Target, a cytochrome C biogenesis protein from Flavobacteriaceae: MNKLSLIILIVIFISCKNESKNPESNEENVKSEILSSNSNKEKVKTNTSLKIVEPVKWTTKTNQISETDYELIIVANIEDDYHLYSQKVPENGPLPTVFIFEENDDYDLVGTTSEEEGRTTHDPTFDMEIKSFKNKAVFKQLVKMKKKNSKIMAEIEFMSCNDSQCLTGYSDIEFQI

Starting antibody Fv: VH: QVQLQESGPGLVKPSETLSLTCTVSGFSVSSADLHWVRQAPGKGLEWLGVIYQNGTTNYNTPFTSRLTISVDTSKNQFSLKLSSVTAADTAVYYCARLTLGMDNHWGQGTLVTVSS VL: EIVLTQSPDFQSVTPKEKVTITCRASQSVNTDLHWYQQKPDQSPKLLIKHATELVSGIPSRFSGSGSGTDFTLTINSLEAEDAATYYCQQLFQLPWTFGQGTKLEIK

The two are predicted to dock like this:
């Protein structure tokens, strides 16, 4: 019954999390100074006097394929020395990248969100083979529109790591079609 | 409005498979991260696992060999199967729609008793 | 996995007094920590998200503070209906984990 996970790499969390440096951790909470009552938000970027690192910035665009068919393009711009994990990761590995499209009657999703080849290598933080991306990652989602001039909204959840730390995040994105 | 409701047998025999269904309304099961969480009587909350919009899953370590979470889009339901149960699996089981951002919606919970 | 340890396990409190409940994480979770209230036979109810953000509809007597490993839930003037068990939850890494709970009773 007790199938112990091979994740002695819970130790990995420790190596990624040994960033509990008190002085700089204390300043990382500058997100809290900016916390306003905006309930629908990305991680808030602060000024340069605060030591918040936002290693992934998301941008979007669309390509029209036909009268009703569009390709939604989602680009992760990843800081040097960080990597972003794939949508598919091993059990008890990192948090995967997740795309959560808001439903409405203006469009249908066609299939799932695709991703590039990336690079599958041994991840020393989690001690397992994991697919990840550096610098830039492109994800694509096909949609069939039922109405023109519609807005498509989604939330992205993700984790990115470098040799020192792992950071989670979420971001709201939109497409105007 | 988002709503989730658990259903299934309240009594399961040891060594058998616990099977629960969560029926959702106000959203499609294919458009959300869907979680199962349980709470043994008088104890705290224990996260069991998640199924993501793209169909991939992640399970808490003690359950990786026994737990299956799946989706039925035609019925707008998702389910939990936990095999080889013992009395330690007696708990209130919650389904939930949870994300890092805005979503925090829980079902009412259903008690499942594993009697020996 | 990330262990969350709450303090105290149990507290009996006089109405109108200030209550402080702490949650310590075994490693940094940045601000990815939620606070829940759970009354008997009910599902958990989210009070505070991301360490400090009061959820819409929750009374302003509730507040959250902290980051990294040390977090606090404060109830600034306890009301009778606040008798419940309170849980912290980290959302920084899977598996998501909860504190063991703090049961709050009214004297």
């Amino acid at each position: 019954m007790n199938k112990l996970s091979l994740i002695i790499l819970i130790v990995i969390f420790i190596s990624c999390k040994n960033e509990s440096k008190n002085p700089e951790s204390n300043e990382e909470n500058v997100k809290s100074e900016i916390l306003s009552s905006n309930s629908n938000k990305e991680k808030v970027k602060t000024n340069t006097s605060l030591k918040i690192v936002e290693p992934v910035k998301w941008t979007t665009k669309t390509n029209q394929i036909s009268e009703t068919d569009y390709e939604l393009i989602i680009v992760a711009n990843i800081e040097d020395d960080y990597h972003l994990y794939s949508q598919k990761v091993p059990e008890n590995g990192p948090l995967p990248t997740v795309f959560i499209f808001e439903e409405n009657d203006d469009y249908d999703l066609v299939g799932t969100t695709s991703e590039e080849e990336g690079r599958t290598t041994h991840d020393p933080t989690f001690d397992m083979e994991i697919k990840s991306f550096k610098n830039k990652a492109v994800f694509k989602q096909l949609v069939k529109m039922k109405k023109k001039n519609s807005k498509i909204m989604a939330e992205i959840e993700f984790m990115s790591c470098n040799d020192s730390q792992c950071l989670t995040g979420y971001s709201d994105i939109e497409f105007q079609i | 409005q988002v709503q989730l409701q658990e259903s299934g047998p309240g009594l399961v025999k040891p060594s058998e498979t616990l099977s629960l269904t969560c029926t959702v309304s106000g959203f499609s099961v294919s458009s959300a991260d869907l979680h199962w969480v349980r709470q043994a009587p008088g104890k705290g909350l224990e996260w069991l696992g998640v199924i993501y919009q793209n169909g991939t899953t992640n399970y808490n370590t003690p359950f990786t060999s026994r737990l299956t979470i799946s989706v039925d889009t035609s019925k707008n339901q998702f389910s939990l199967k936990l095999s080889s149960v013992t009395a330690a699996d007696t708990a209130v089981y919650y389904c939930a729609r949870l994300t890092l951002g805005m979503d925090n919606h829980w079902g009412q919970g259903t008690l499942v008793t594993v009697s020996s | 996995e990330i262990v969350l340890t709450q303090s105290p396990d149990f507290q009996s409190v006089t109405p109108k007094e200030k209550v402080t409940i702490t949650c310590r994480a075994s490693q940094s979770v940045n601000t990815d920590l939620h606070w829940y209230q759970q009354k008997p036979d009910q599902s958990p109810k989210l009070l505070i998200k991301h360490a400090t953000e009061l959820v819409s509809g929750i009374p302003s007597r509730f507040s959250g503070s902290g980051s990294g490993t040390d977090f606090t839930l404060t109830i600034n003037s306890l009301e009778a209906e606040d008798a419940a068990t309170y849980y912290c939850q980290q959302l920084f890494q899977l598996p998501w984990t909860f504190g063991q709970g703090t049961k709050l009773e009214i004297k």

Numbering runs sequentially along each chain. Binder residues are marked heavy or light, and unmarked residues are the target's. All structures and binding effects here come from computation, not measurement.

The site spans several strands and their adjoining loops. At the start, heavy CDR-H2 lies over K88, P96 and V98, and CDR-H1 reaches E103. CDR-H3 meets the acidic pair E155 and E157, while the light chain covers L95, T168 and Y170. The starting Fv is the first lead.

## Candidate 1

The binder is altered by heavy Q53A/T56S/T99S. Its predicted grip stays about as it was, and the lead is unchanged.

All three side chains shrink. Heavy A53 cannot keep the glutamine's hydrogen bond to the F101 backbone, heavy S56 only grazes K88, and heavy S99 lets go of I100. The pose shifts and adds contacts that may compensate, including a heavy M102 backbone hydrogen bond to E155 and light W96 against L95.

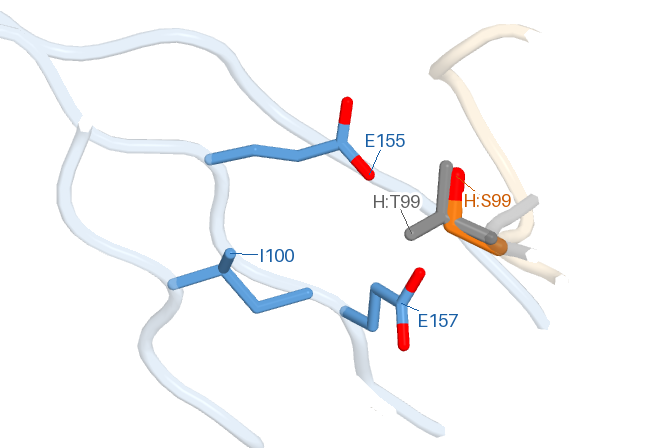
Heavy T99S near I100, E155 and E157, with the old side chain gray, the new one orange and target residues blue. Throughout, dashed lines are the polar contacts of just the one model drawn; only those that persist from model to model count as bonds in the text.

## Candidate 2

One would expect the heavy N58M variant to bind far more weakly than the current lead, so it is dropped.

Heavy N58, in CDR-H2, only brushes the loop at P90, E91 and N92. The methionine variant cannot be placed reliably, and such faint original contacts do not explain so large a loss.

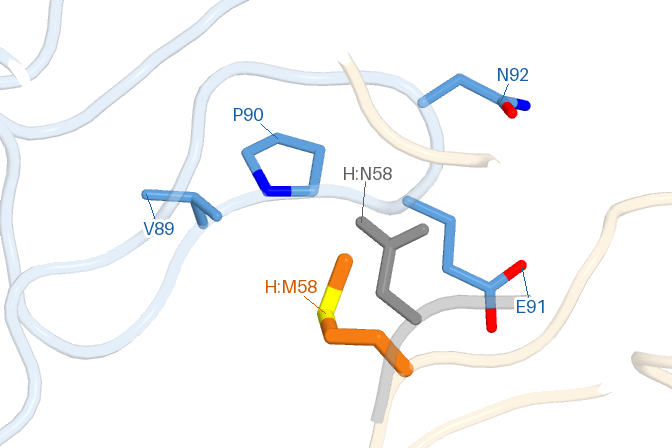
Heavy N58M with V89, P90, E91 and N92.

## Candidate 3

After heavy F27L, the binder is predicted to hold on about as tightly as the current lead, which stays.

The CDR-H1 phenylalanine skims E103, and the smaller leucine makes no lasting contact. As the pose adjusts, heavy Q53 loses its hydrogen bond to the F101 backbone and heavy N54 gains one to the Q87 backbone, plausibly an even trade.

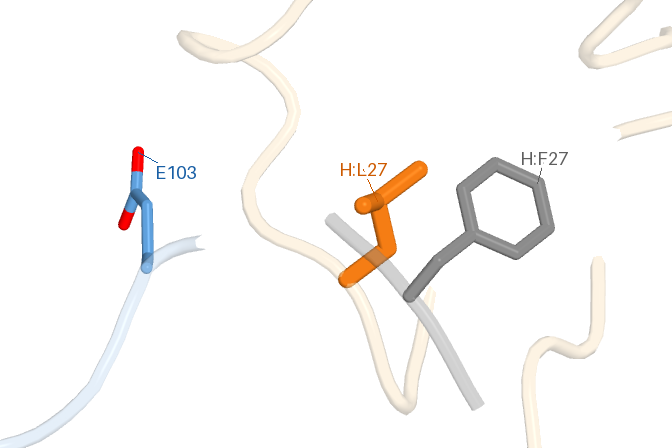
Heavy F27L beside E103.

## Candidate 4

Once light E53W is made, the binder is expected to grip more loosely than the current lead. The glutamate stays.

This CDR-L2 position has no persistent contact with the target, and replacing its charge with a bulky ring leaves the pose uncertain. The contacts offer no explanation for the loss.

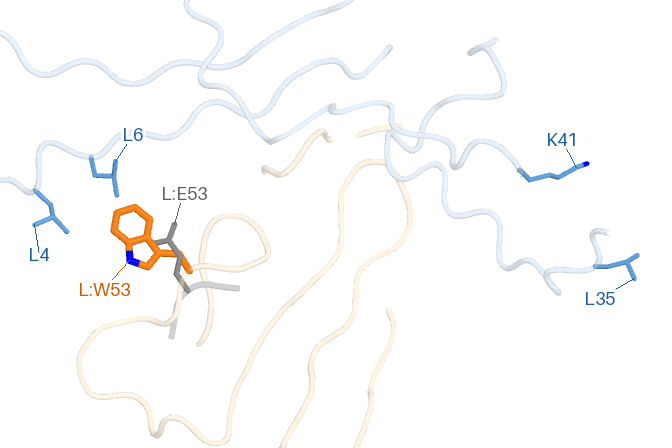
Light E53W with target residues L4, L6, L35 and K41.

## Candidate 5

With heavy N54P/N58G/G101R in place, computed binding stays about level, and the set is not carried forward.

In CDR-H3, heavy G101 offers E155 just a backbone hydrogen bond, whereas the arginine lies against E155 and Y170 and forms a salt bridge with D172. In CDR-H2, heavy P54 keeps little of the contact with T112, and heavy G58 has no stable partner. The shifted pose also loses hydrogen bonds from heavy Q53 to F101 and heavy T61 to N92. Gains and losses may cancel, though this candidate alone cannot separate them.

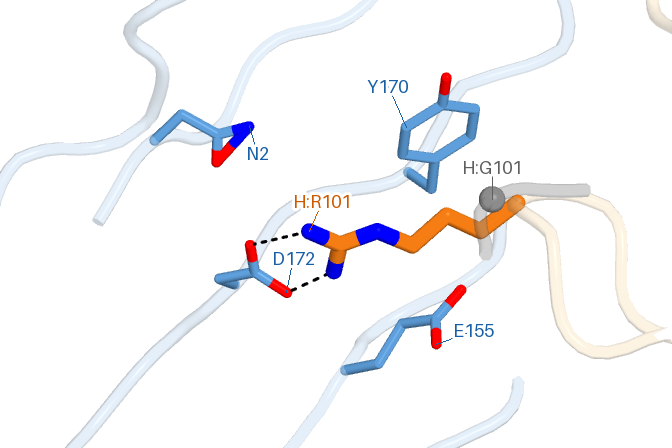
Heavy G101R with E155, Y170 and D172.

## Candidate 6

The binder is altered by light F92E. Its modelled grip is greatly loosened, and the mutation is discarded.

Light F92, in CDR-L3, rests against T168, while the glutamate variant finds no dependable pose. Losing the ring's surface and bringing negative charge toward an already acidic site could both contribute.

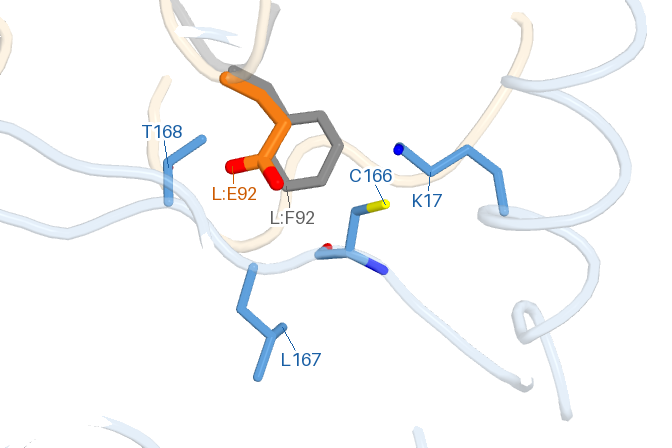
Light F92E, laid onto the earlier design's pose, with C166, L167 and T168.

## Candidate 7

One would expect heavy Y52L with light Q27L/F92Y to bind far more weakly than the current lead. None of the three is kept.

In the lead, heavy Y52 covers P96 and V98, light F92 meets T168, and light Q27 has no regular contact. The variant's placement is unreliable. The two aromatic positions are the likelier causes, since one loses its ring and the other must fit an added hydroxyl, but neither mutation is isolated.

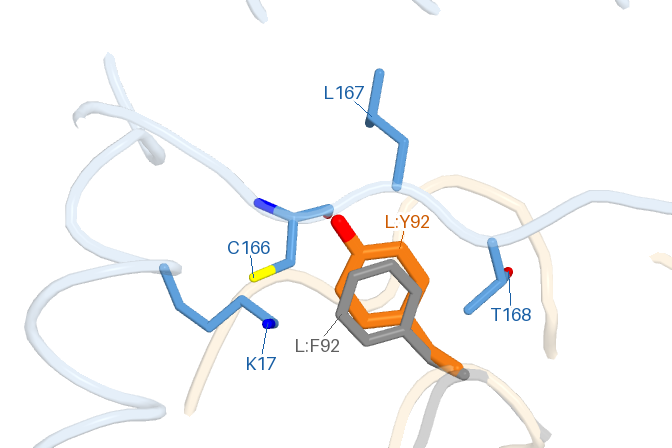
Light F92Y, laid onto the earlier design's pose, near C166, L167 and T168.

## Candidate 8

After heavy G101R alone, the binder is predicted to hold on more tightly than the current lead, and takes its place.

The glycine's backbone hydrogen bond gives way to salt bridges with both E155 and D172, and the long side chain lies along Y170. Pairing one positive group with two carboxylates appears to outweigh contacts lost elsewhere with E103, I100 and Y170. This suggests that heavy N54P/N58G masked the benefit in candidate 5.

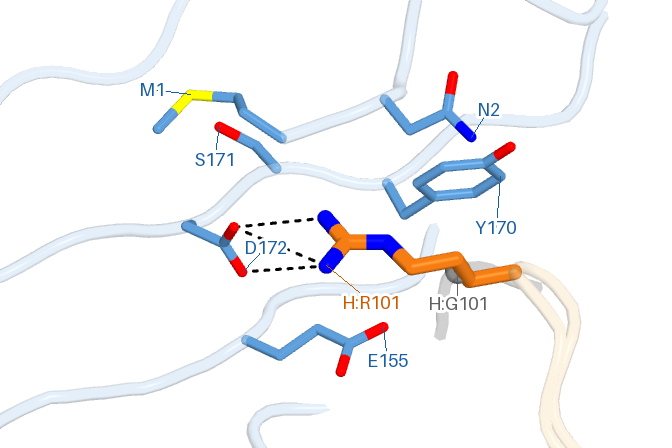
Heavy G101R among E155, Y170, S171 and D172.

## Candidate 9

Once light L91T is made, the binder is expected to grip more tightly than the current lead. The mutation joins heavy G101R in the lead.

Leucine and threonine alike only graze L95 from this CDR-L3 position, so direct contacts do not account for the gain. The pose shifts, and the smaller, more polar side chain may let the loop settle differently.

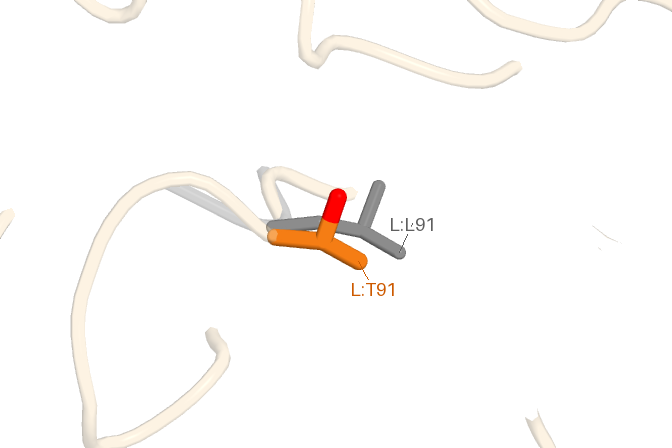
Light L91T, with the old binder laid onto the new pose and no target residue close enough to draw.

## Candidate 10

With light T52W in place, predicted binding stays roughly level, and the lead keeps its threonine.

Neither side chain engages the target consistently from this CDR-L2 position, despite a shift in pose. The large ring seems to have nothing to bury itself against.

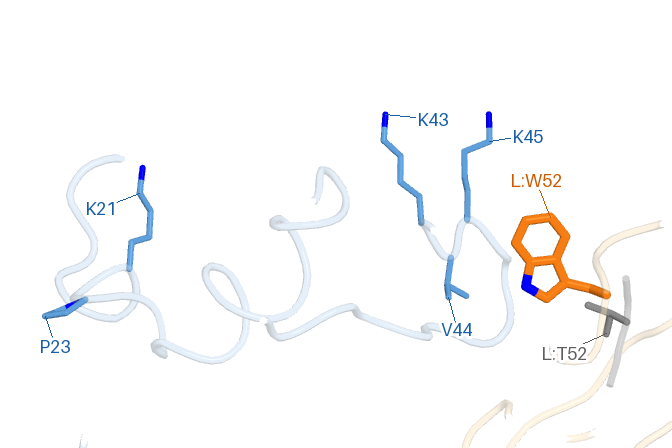
Light T52W with target residues K21, P23, K43, V44 and K45.

## Candidate 11

The binder is altered by heavy R101E. Its computed grip is sharply loosened, so the arginine stays.

Heavy R101 bridges E155 and D172 and leans on Y170. Reversing the charge leaves no trustworthy pose, probably because glutamate repels the carboxylates that arginine attracts. The order of arginine, then glycine, then glutamate fits a preference for positive charge.

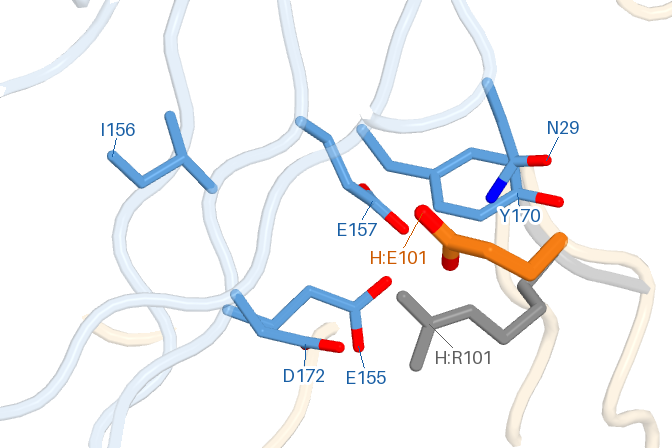
Heavy R101E, laid onto the earlier design's pose, with E155, E157, Y170 and D172.

## Candidate 12

One would expect the light L94Q variant to bind about as tightly as the current lead, and it is not adopted.

Both CDR-L3 side chains sit against target L95. Glutamine's methylene groups may supply enough nonpolar surface to stand in for leucine.

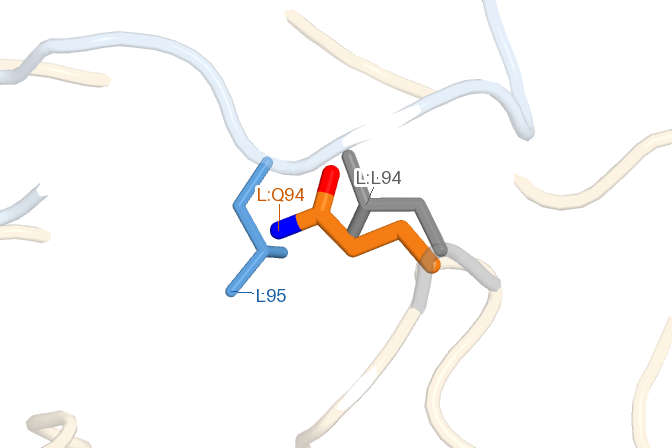
Light L94Q beside target L95, with the old binder laid onto the new pose.

## Candidate 13

After heavy S31R/Q53P/T56E, the binder is modelled as holding on more tightly than the current lead. All three mutations carry forward.

In the outgoing lead, heavy S31 hydrogen-bonds to the F101 backbone. Arginine reaches farther from CDR-H1, bonding to Y107 and the backbones of F101 and E102 while lying against F101, E103 and L109. Heavy P53 trades a hydrogen bond to F101 for nonpolar contact with V98. Heavy E56 stays against K88, where its charge may suit the lysine, although no salt bridge appears. Heavy S28 loses a hydrogen bond to E103. The arginine's network is the most visible change, but the gain belongs to the set.

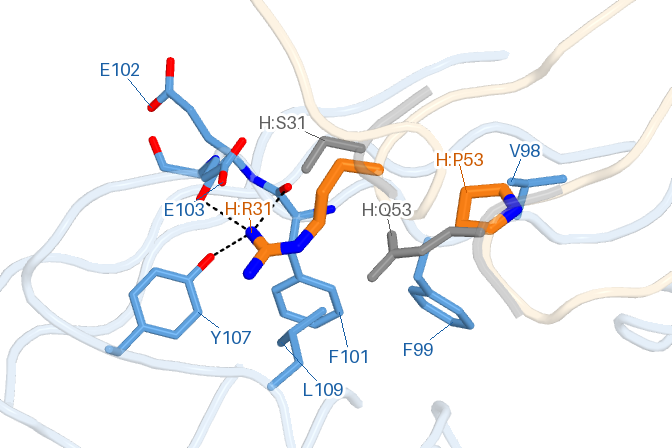
Heavy S31R/Q53P with V98, F101, E102, E103, Y107 and L109.

## Candidate 14

Once heavy E56A/L100F and light W96Y are made, the binder is predicted to grip far more loosely than the current lead, which stands.

In the lead, heavy L100 fits against L95 and E157 and bonds to E157 through its backbone. The variant docks differently: heavy F100 meets E54, P55, F158, L167 and G169, heavy A56 leaves K88, and light Y96 bonds to Q165. A ring may be too bulky for the leucine's place in CDR-H3, though any of the three mutations could be responsible.

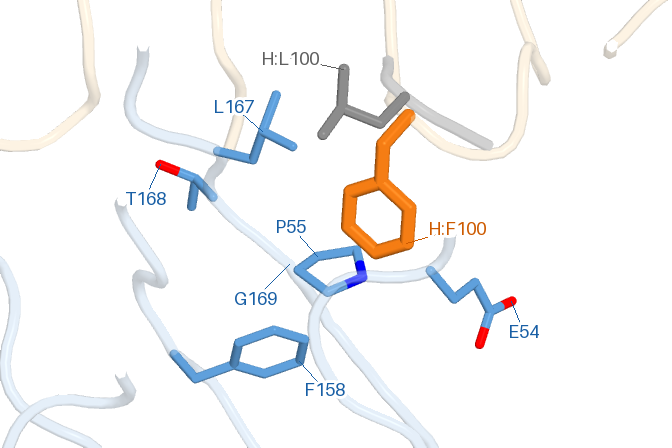
Heavy L100F with E54, P55, F158, L167 and G169, the old binder laid onto the new pose.

## Candidate 15

With heavy R31Y/Y52R/P53N in place, modelled binding stays about level, and the lead is retained.

Heavy Y31 still covers F101, E103 and L109 but lacks the arginine's hydrogen bonds. Heavy R52 keeps P96 and releases V98, while heavy N53 exchanges V98 for a hydrogen bond to the F99 backbone. That bond, and a new one from heavy N58 to the V89 backbone, may offset the losses.

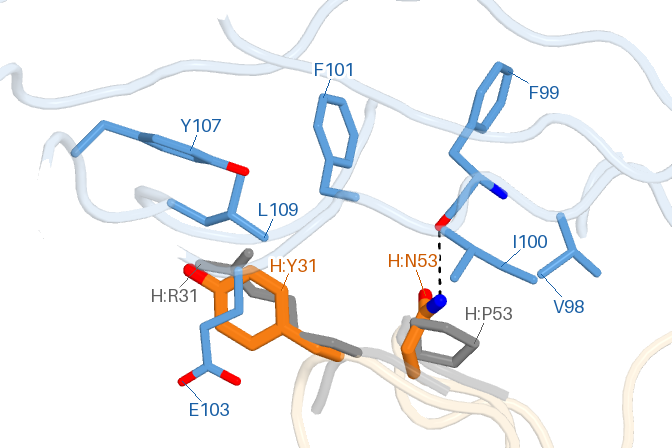
Heavy R31Y/P53N with V98, F99, F101, E103 and L109.

## Candidate 16

The binder is altered by heavy N58Y. Its predicted grip is tightened, and this candidate becomes the lead.

At this stage heavy N58 rests only against E91. Tyrosine spreads across V89, E91 and P96 and hydrogen-bonds to the V89 backbone, while heavy T64 slips off E91. Since methionine fared badly here in an earlier background, a flat ring with a polar tip probably matters more than size alone.

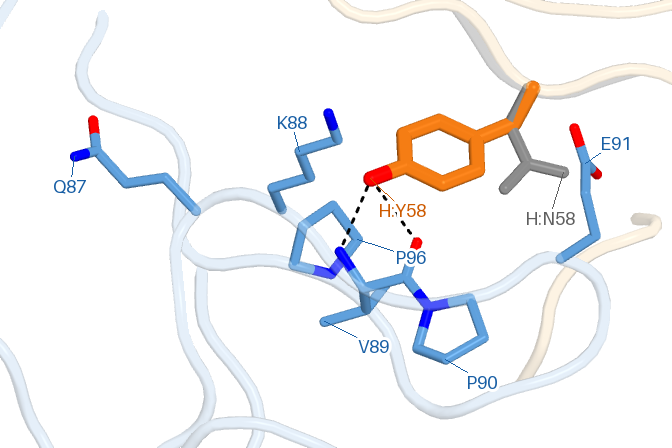
Heavy N58Y with V89, P90, E91 and P96, the old binder laid onto the new pose.

## Candidate 17

One would expect the heavy E56W variant to bind far more weakly than the current lead, so the glutamate remains.

Heavy E56 lies against K88, but the tryptophan variant takes a different pose, with its ring against T125, F126 and C166. The original pose accommodates threonine, serine and glutamate here, which suggests that a bulky ring fits poorly beside the lysine.

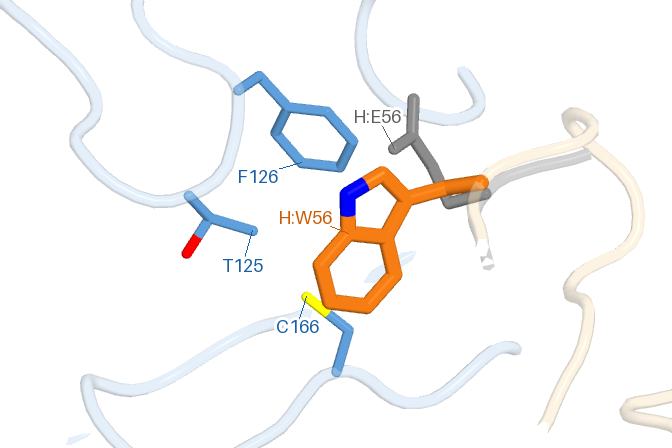
Heavy E56W with T125, F126 and C166, the old binder laid onto the new pose.

## Final lead

Candidate 16 ranks best, carrying heavy S31R/Q53P/T56E/N58Y/G101R and light L91T. It is predicted to bind far more tightly than the start, and its interface is modelled with confidence.

Final sequence: VH: QVQLQESGPGLVKPSETLSLTCTVSGFSVSRADLHWVRQAPGKGLEWLGVIYPNGETYYNTPFTSRLTISVDTSKNQFSLKLSSVTAADTAVYYCARLTLRMDNHWGQGTLVTVSS VL: EIVLTQSPDFQSVTPKEKVTITCRASQSVNTDLHWYQQKPDQSPKLLIKHATELVSGIPSRFSGSGSGTDFTLTINSLEAEDAATYYCQQTFQLPWTFGQGTKLEIK

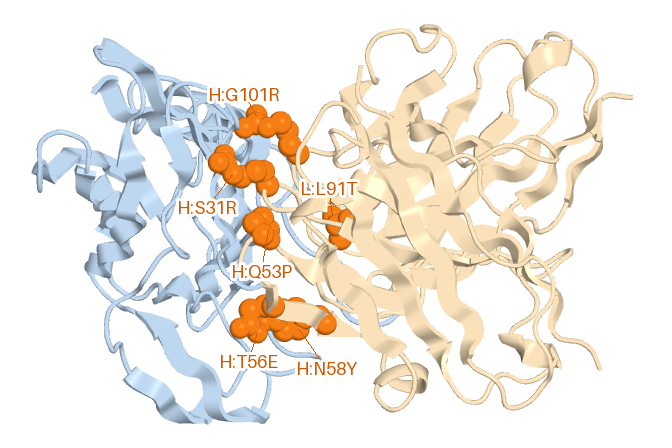
The final complex, with the target pale blue, the binder pale orange and side chains that differ from the start as orange spheres.

## What the target wants

The predictions favor a long, positive side chain at heavy 101, paired with E155 and D172, and tyrosine at heavy 58, across V89, E91 and P96. Single mutations support both, as they do threonine over leucine at light 91, for less clear reasons.

Evidence from combined mutations favors a large side chain at heavy 31 to cover F101, E103 and L109, together with heavy P53 at V98 and heavy E56 at K88. Heavy Y52, heavy L100 and light F92 supply nonpolar contact, the last against M159 and C166 in the final pose. Light 94 also accepts glutamine, and heavy 31, 52 and 53 tolerate a joint change to tyrosine, arginine and asparagine.

The predictions disfavor negative charge at heavy 101 or light 92, tryptophan at heavy 56 or light 53, and methionine at heavy 58. Heavy Y52L and heavy L100F are suspect, though tested only alongside other mutations. Larger side chains tend to improve predicted binding where they meet a matching charge or surface within the existing pose.